The target is an amidohydrolase family protein from Actinomycetes.

Target sequence: MGKRGPVEDATATLQLLKADVPRRFPNITFHIAHLGGDLPFLSQRIEDNYTDWDAFSASPNAQLRQMFFDAANFHEPSLRLAAETFGAEQIMAGSDHPYFQDEHYVRAFDYVRSAKLPQHEIEAILRGNAQKLLGI

Starting binder sequence: GRRPVRVVRVDAVRDPDRLIATVTITQRGDDADPPPVISPDDILALFEAIRRAFGDRPMLFTLRVRRR

Here is the predicted structure of the unmutated complex.
């Protein structure tokens, strides 16, 4: 149900890395929905095995740490894992949908405000990271 | 083989220094057959089409996949 969307986001992100898109398109900064789906959970297994899989030109995790992620997953333990895995500076609060439904927008920010993270990381995820990236 | 990829939503905001775009990929599946995983070739073709349409200006792209 909810996990199918994040799994598909994670799969598409890995396929993007397999296609070598970040190297081929250096003008693009990538933002991945739903905290990157399963990627924070799977990151260590992927990193330990990617050379044996012969599917990636470079470390998947090194590339993922240069990407950005929305926090529209609404699950606080997953937010903490993503912050630990990719860095809190790579995460931005926001809704699941770019055309924004008011209920989902409020929920996306409230769960970040109540997260068990250092206050400076909460503030970065709520506002600071997007200000640096988008100039807003 | 190659599977169709349908872009359901494009939301673009022009910013003085770059394009900001959200691209939602929707992949159609048949109820009788499970929908295929989008391939690396399909993704590369998508980004090559974006480059043709928008050039090499700095861009922020949101990647999101939906299935029916």
């Amino acid at each position: 149900m909810g996990k199918r969307g994040p799994v598909e986001d994670a799969t598409a992100t890995l396929q993007l890395l397999k296609a070598d898109v970040p190297r081929r398109f250096p003008n693009i900064t990538f933002h991945i929905a739903h905290l990157g789906g399963d990627l924070p959970f799977l990151s260590q297994r992927i990193e330990d095995n990617y050379t044996d899989w012969d599917a990636f030109s470079a470390s998947p995790n090194a590339q993922l740490r240069q990407m950005f992620f929305d926090a529209a997953n609404f699950h606080e333990p997953s937010l903490r894992l993503a912050a630990e895995t990719f860095g809190a500076e790579q995460i931005m609060a926001g809704s699941d949908h770019p055309y924004f439904q008011d209920e989902h927008y409020v929920r996306a920010f409230d769960y970040v405000r109540s997260a068990k993270l250092p206050q400076h990381e909460i503030e970065a995820i709520l506002r600071g990271n997007a200000q640096k990236l988008l100039g807003i | 083989g190659r599977r169709p990829v349908r872009v359901v939503r494009v939301d673009a905001v022009r910013d003085p220094d770059r394009l900001i775009a959200t691209v939602t990929i929707t992949q159609r599946g048949d109820d009788a057959d499970p929908p295929p995983v989008i391939s690396p070739d399909d993704i590369l073709a998508l980004f090559e089409a974006i480059r043709r349409a928008f050039g090499d200006r700095p861009m922020l792209f949101t990647l999101r996949v939906r299935r029916r």

All structures and binding effects described here are predictions, and none has been measured.

Step 1 gives the binder tyrosine in place of Arg9 and Phe47, and leucine in place of Val37 and Ile38. Predicted affinity is much lower. In the parent sequence, the best design so far, the helix residue Phe47 sits among the target's Leu16, Val21, Phe25, Ile28 and Phe30. A hydroxyl may suit that greasy patch poorly, but the variant has no reliable pose, and the other substitutions could share the blame.

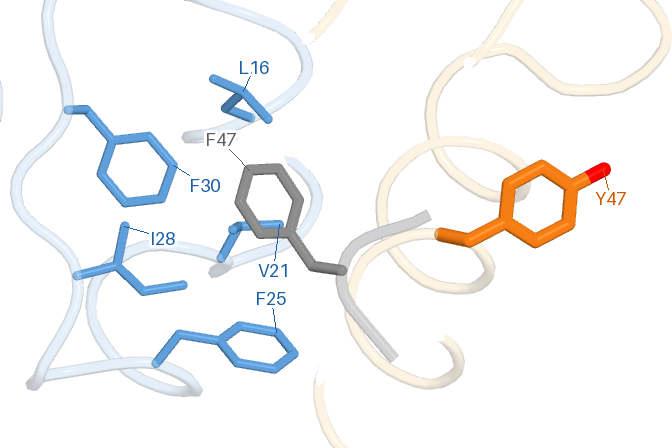
Tyrosine in place of Phe47, with the old side chain gray, the new one orange, and target Leu16, Val21, Phe25, Ile28 and Phe30 blue. Here and below, any dashes link polar atoms that lie close in one sampled model; the text counts only contacts that most of the models share.

Step 2 puts glutamate in place of Arg9 and histidine in place of Gln27, and predicted affinity is essentially unchanged. Neither strand position holds a lasting contact with the target before or after, which probably explains the indifference. The starting design remains the parent.

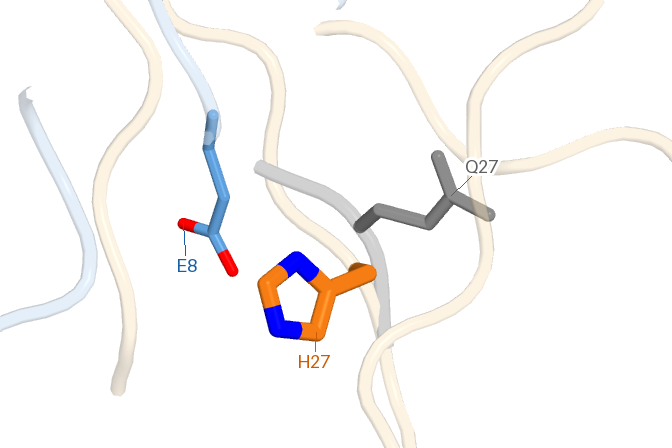
Histidine in place of Gln27, with target Glu8.

With tryptophan in place of Phe47 and serine in place of Leu60, step 3 is far inferior by the score. The model cannot place it with confidence. Tryptophan may crowd the patch that held Phe47, while serine removes a hydrophobic side chain that lay against target Thr29 and Leu133.

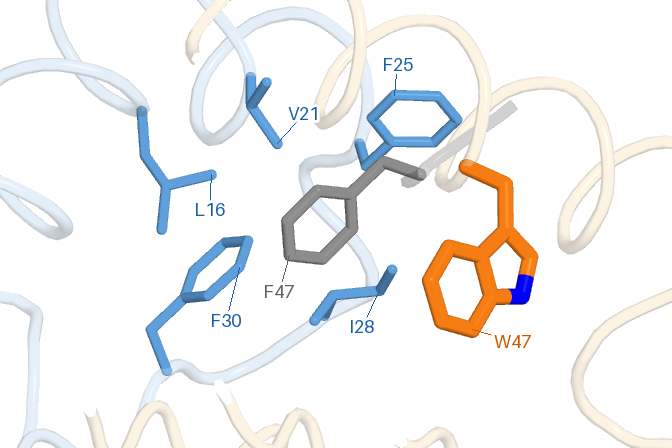
Tryptophan in place of Phe47, with target Leu16, Val21, Phe25, Ile28 and Phe30.

Step 4 has phenylalanine in place of Leu63 and glycine in place of Arg67. It is predicted to bind about as tightly as the parent, which stays. On the binder's third strand, Phe63 still touches target Ala12 and Ile32 and keeps the backbone hydrogen bond to His31, though not that to Ala33. Glycine gives up the salt bridge to target Glu8, which appears dispensable.

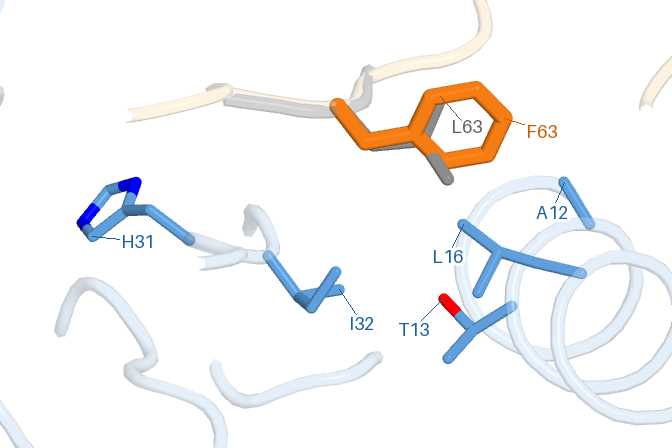
Phenylalanine in place of Leu63, with target Ala12, Thr13, Leu16, His31 and Ile32.

Step 5 brings leucine in place of Ile20, tryptophan in place of Ile43, isoleucine in place of Met59 and leucine in place of Phe61. Predicted affinity is higher, and this becomes the parent sequence. On the helix, Trp43 retains contact with target Gln15 and Leu16, reaches Ala12 and Ala19, and hydrogen-bonds to Gln15. Ile59 and Leu61 preserve the backbone pairing with the target's strand while adding contact with its Ile28 and Phe30, respectively. Leu20 only grazes the target. Fuller hydrophobic packing is a plausible cause, though no substitution can be credited alone.

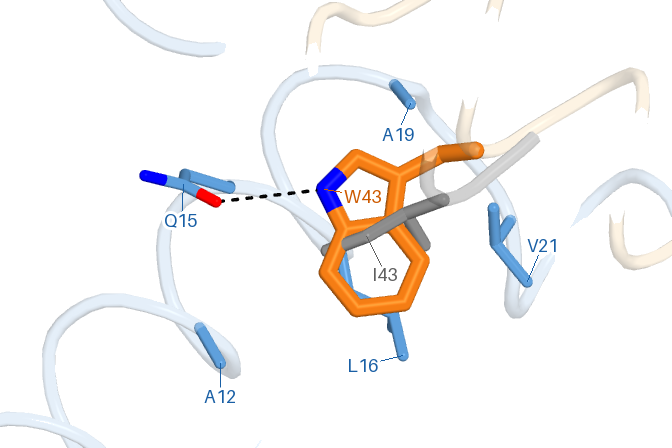
Tryptophan in place of Ile43, with target Ala12, Gln15, Leu16, Ala19 and Val21.

In step 6, arginine goes in place of Val13 and Glu48, leucine in place of Arg18, and isoleucine in place of Phe47. The variant is much less likely to bind, by the model. Leu18 cannot make arginine's hydrogen bond to the backbone of target Leu133. Ile47 reaches only Val21 and Phe25 of the target's patch, Arg48 lies near the like-charged target Arg24, and Arg13 brushes target Pro98. This step cannot separate their effects.

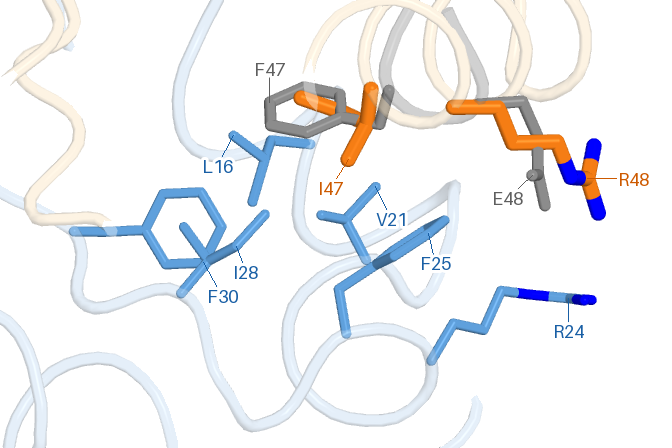
Isoleucine in place of Phe47 and arginine in place of Glu48, with target Leu16, Val21, Arg24, Phe25, Ile28 and Phe30.

Step 7 tries tyrosine in place of Leu61 and isoleucine in place of Leu63, and is predicted to bind more weakly. The backbone pairing survives, but Tyr61 loses target Ile28, and Ile63 exchanges target Ala12 and Ile32 for Thr13. Side-chain shape seems to matter even when the strands stay paired.

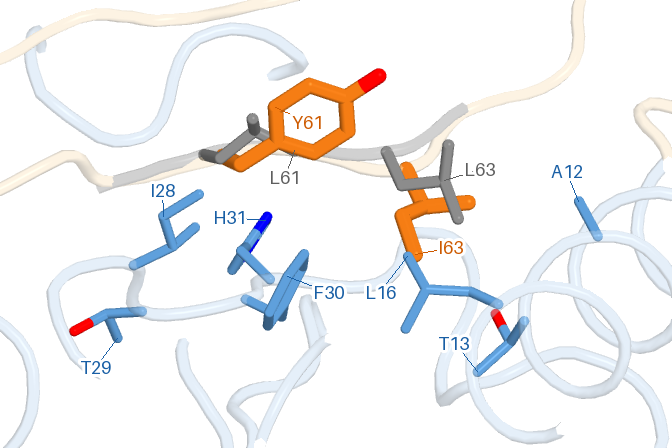
Isoleucine in place of Leu63 and tyrosine in place of Leu61, with target Ala12, Thr13, Leu16 and Ile28 through His31.

Tryptophan in place of Glu48 and methionine in place of Leu61 make step 8 far inferior by the score. Both keep their predecessors' partners: target Phe25 for Trp48, and target Ile28 and Phe30 for Met61. Binder Arg18 and Ile38 lose hydrogen bonds elsewhere, but the contacts do not readily explain so large a drop.

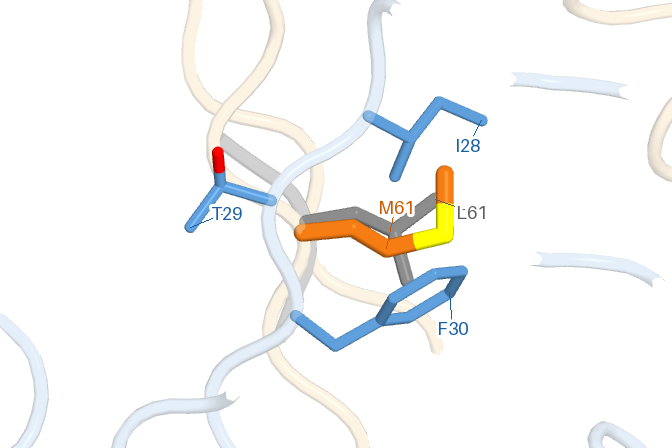
Methionine in place of Leu61, with target Ile28, Thr29 and Phe30.

Step 9 places isoleucine in place of Val13, lysine in place of Pro35, and asparagine in place of Thr62 and Arg67. The score is about level, so the parent is kept. Asn62 maintains the hydrogen bond to target His31 and reaches Tyr99, while Asn67 hydrogen-bonds to target Glu8 instead of forming a salt bridge. Lys35 loses the loop proline's contacts with target Glu8 and Thr11, and Ile13 makes no stable contact. Gains and losses may cancel.

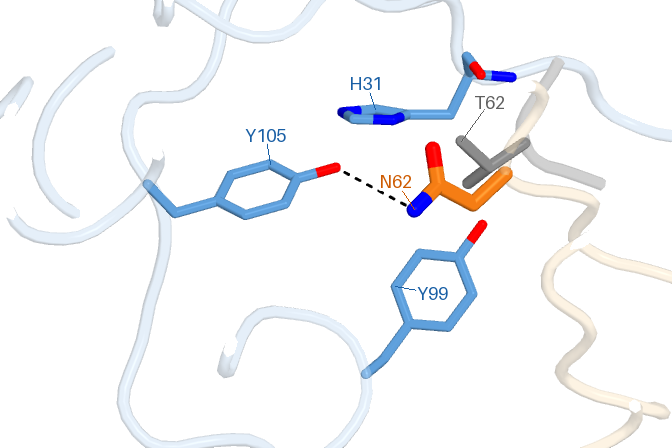
Asparagine in place of Thr62, with target His31, Tyr99 and Tyr105.

For step 10, with aspartate in place of Glu48 and lysine in place of Leu63, predicted affinity falls sharply. No dependable pose emerges. Lysine would bring a charge to where leucine meets target Ala12 and Ile32, a likely penalty, although shortening the side chain beside target Phe25 may contribute.

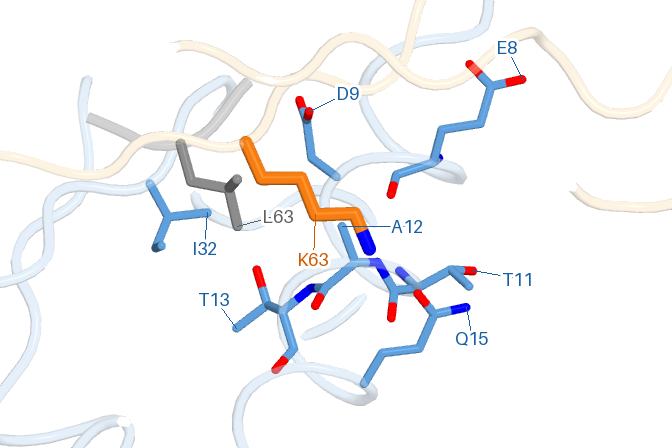
Lysine in place of Leu63, overlaid on the parent's pose, with nearby target residues including Ala12, Thr13 and Ile32.

Step 11 combines leucine in place of Phe47, alanine in place of Leu60, aspartate in place of Leu61 and tyrosine in place of Arg64. It is predicted to bind far more weakly, and its position on the target is uncertain. Aspartate would set a charge against target Ile28 and Phe30, and alanine would strip away most of Leu60's contact surface. Either could be costly, whereas Arg64 had only glancing contacts to lose.

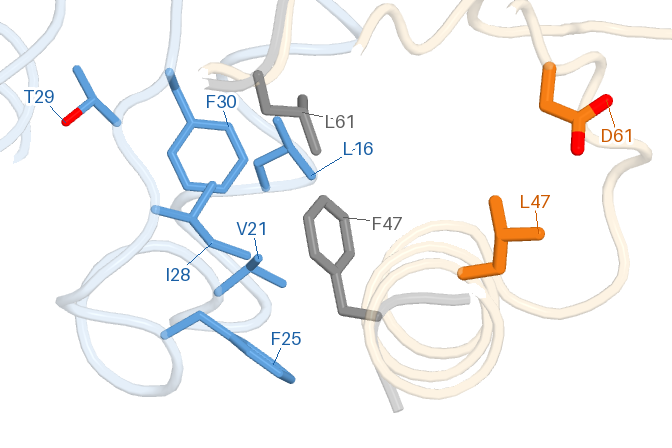
Leucine in place of Phe47 and aspartate in place of Leu61, with target Leu16, Val21, Phe25, Ile28, Thr29 and Phe30.

Step 12, with tyrosine in place of Pro40 and histidine in place of Leu61, is much less likely to bind, by the model. It yields no convincing complex. Polar histidine may be a poor partner for target Ile28 and Phe30, and tyrosine is far bulkier than the helix proline that rested against target Ala19.

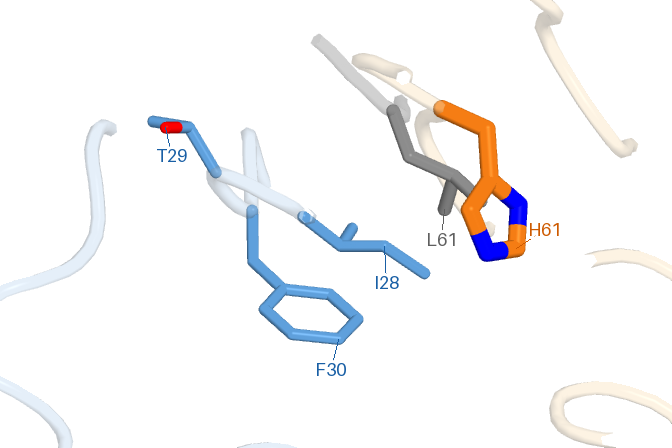
Histidine in place of Leu61, overlaid on the parent's pose, with target Ile28, Thr29 and Phe30.

Step 13 uses glutamine in place of Arg18, lysine in place of Leu44, aspartate in place of Pro58 and tyrosine in place of Leu63. Predicted affinity is far lower. Without a trustworthy pose the cause is open. Lys44 would put a positive charge beside target Arg24, and Tyr63 adds a hydroxyl at a nonpolar site that accepted phenylalanine in step 4.

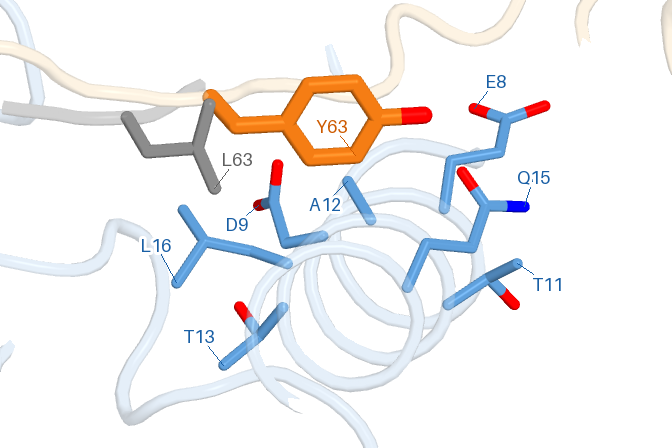
Tyrosine in place of Leu63, overlaid on the parent's pose, with nearby target residues including Ala12, Thr13 and Leu16.

Step 14 puts arginine in place of both Asp15 and Glu48. It is superior by the score and becomes the parent sequence. The contacts do not explain the gain: position 15, on the first strand, has no persistent target partner, and Arg48 trades contact with target Phe25 for proximity to the positive Arg24. Arg48 was also present in step 6, so it is evidently not harmful in every setting.

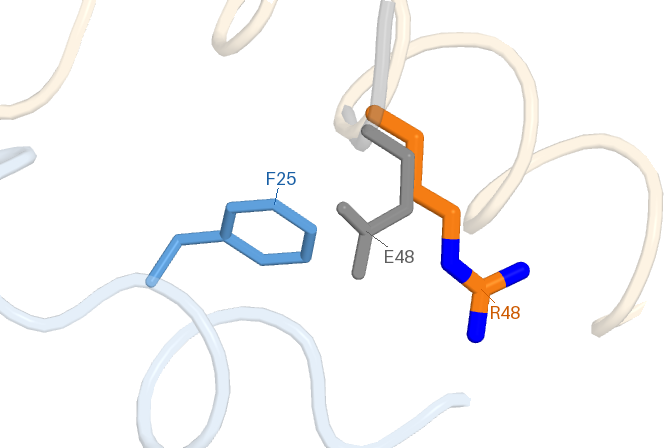
Arginine in place of Glu48, with target Phe25.

Histidine in place of Arg18 and leucine in place of Arg67 leave predicted affinity much the same in step 15, and neither is carried forward. His18 leans on target Leu134 instead of hydrogen-bonding to Leu133, and Leu67 touches target Glu8 without a salt bridge. Neither polar interaction looks essential.

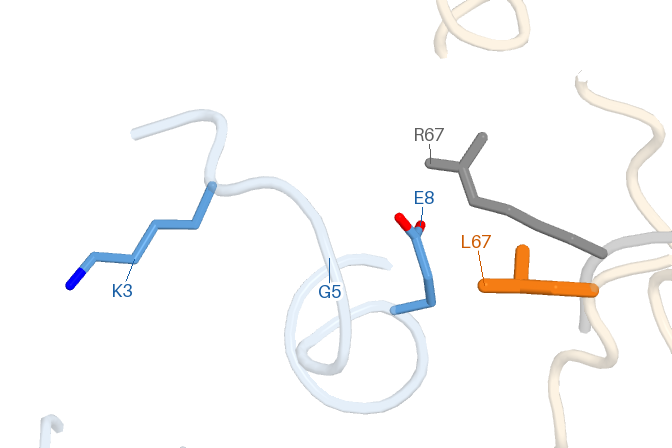
Leucine in place of Arg67, with target Lys3, Gly5 and Glu8.

Step 16 has isoleucine in place of Phe47 and arginine in place of Ala53. It is predicted to bind more tightly and is the new parent sequence. The smaller Ile47 touches only target Phe25 and Ile28, and Arg53 has no regular partner. Binder Ile38 and Pro40 gain contacts with target Ala12 and Gln15, respectively, and Trp43 now hydrogen-bonds to the Ala12 backbone, though it loses Ala19. The helix may be seated differently, but neither substitution is isolated. Ile47 also appeared in step 6, so its value may depend on the surrounding sequence.

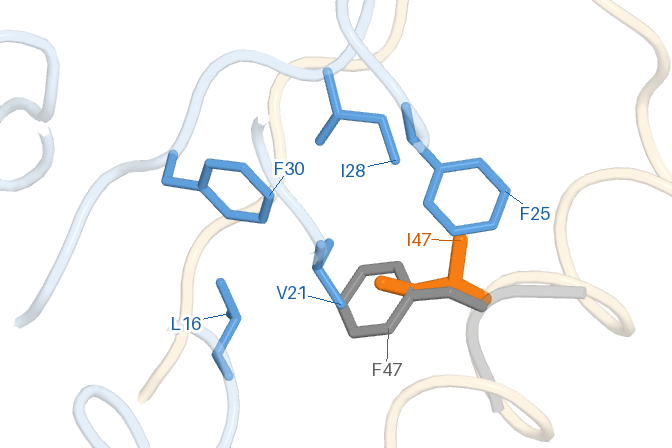
Isoleucine in place of Phe47, with target Leu16, Val21, Phe25, Ile28 and Phe30.

Step 17 introduces tyrosine in place of Leu44, asparagine in place of Arg48, histidine in place of Ile59 and lysine in place of Arg64. The result is far inferior by the score. Tyr44 gains a hydrogen bond to the backbone of target Ala19, Asn48 meets target Phe25, and His59 keeps the strand pairing. However, Lys64 loses the salt bridge to target Asp96, and the contacts gained in step 16 disappear. Those losses may outweigh the additions.

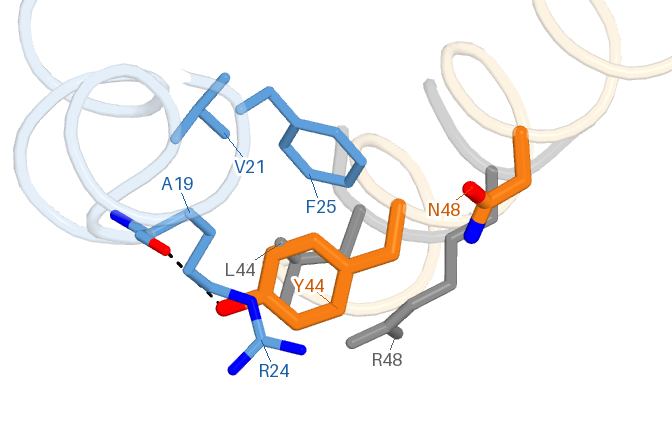
Tyrosine in place of Leu44 and asparagine in place of Arg48, with target Ala19, Val21, Arg24 and Phe25.

With glutamate in place of Arg9 and arginine in place of Val13, step 18 is about as likely to bind as the parent, by the model, and is not kept. Position 9 again stays clear of the target. Arg13 gives up valine's contact with target Tyr99, apparently at little cost.

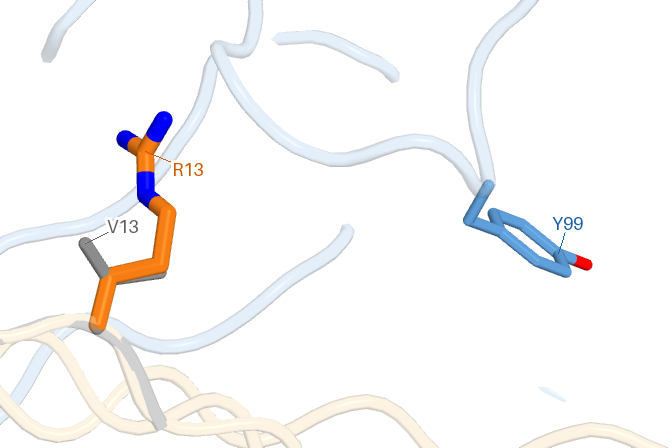
Arginine in place of Val13, with target Tyr99.

Step 19 pairs arginine in place of Val13 with aspartate in place of Thr22. Predicted affinity shows no clear change, and the parent stands. The Val13 contact with target Tyr99 goes again, as does Thr22's faint touch on target Pro98 and Tyr99, suggesting that this edge of the interface contributes little.

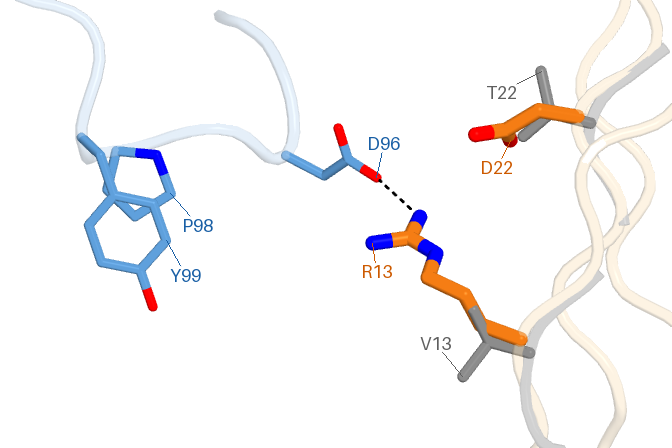
Aspartate in place of Thr22 and arginine in place of Val13, with target Asp96, Pro98 and Tyr99.

The best design overall comes from step 16 and carries the substitutions of steps 5, 14 and 16. It is far superior to the start by the score, and its interface is modelled with confidence.

Final binder sequence: GRRPVRVVRVDAVRRPDRLLATVTITQRGDDADPPPVISPDDWLALIRAIRRRFGDRPILLTLRVRRR

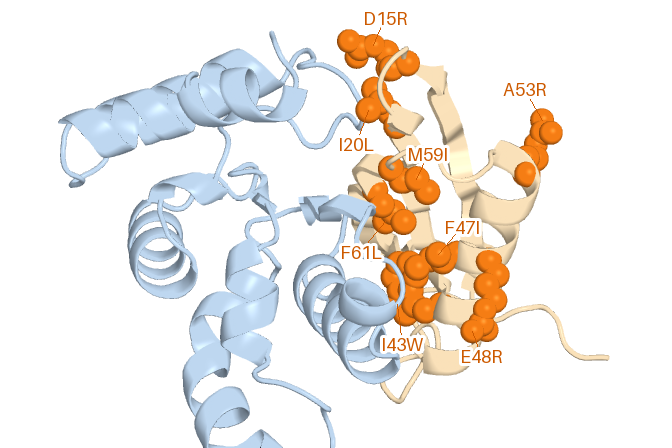
The final complex, with the target pale blue, the binder pale orange, and side chains that differ from the start as orange spheres.

The predictions favor a binder that pairs a strand with the target's Asn27 to Ala33 and lays a helix across the surface from Ala12 to Phe25. On the strand, they favor hydrophobic side chains: isoleucine at 59 and leucine at 60, 61 and 63, with phenylalanine also tolerated at 63. Threonine or asparagine at 62 can hydrogen-bond to target His31, and Arg64 can reach target Asp96. On the helix, the favored set is Pro40, Trp43, Leu44 and Ile47, with arginine at 48 for reasons the contacts leave unclear.

Binder positions 9, 13, 22, 27 and 67 appear permissive. The predictions argue against charged or polar side chains at 61 and 63, small ones at 60, and tyrosine or tryptophan at 47, although each of these was tried only alongside other substitutions.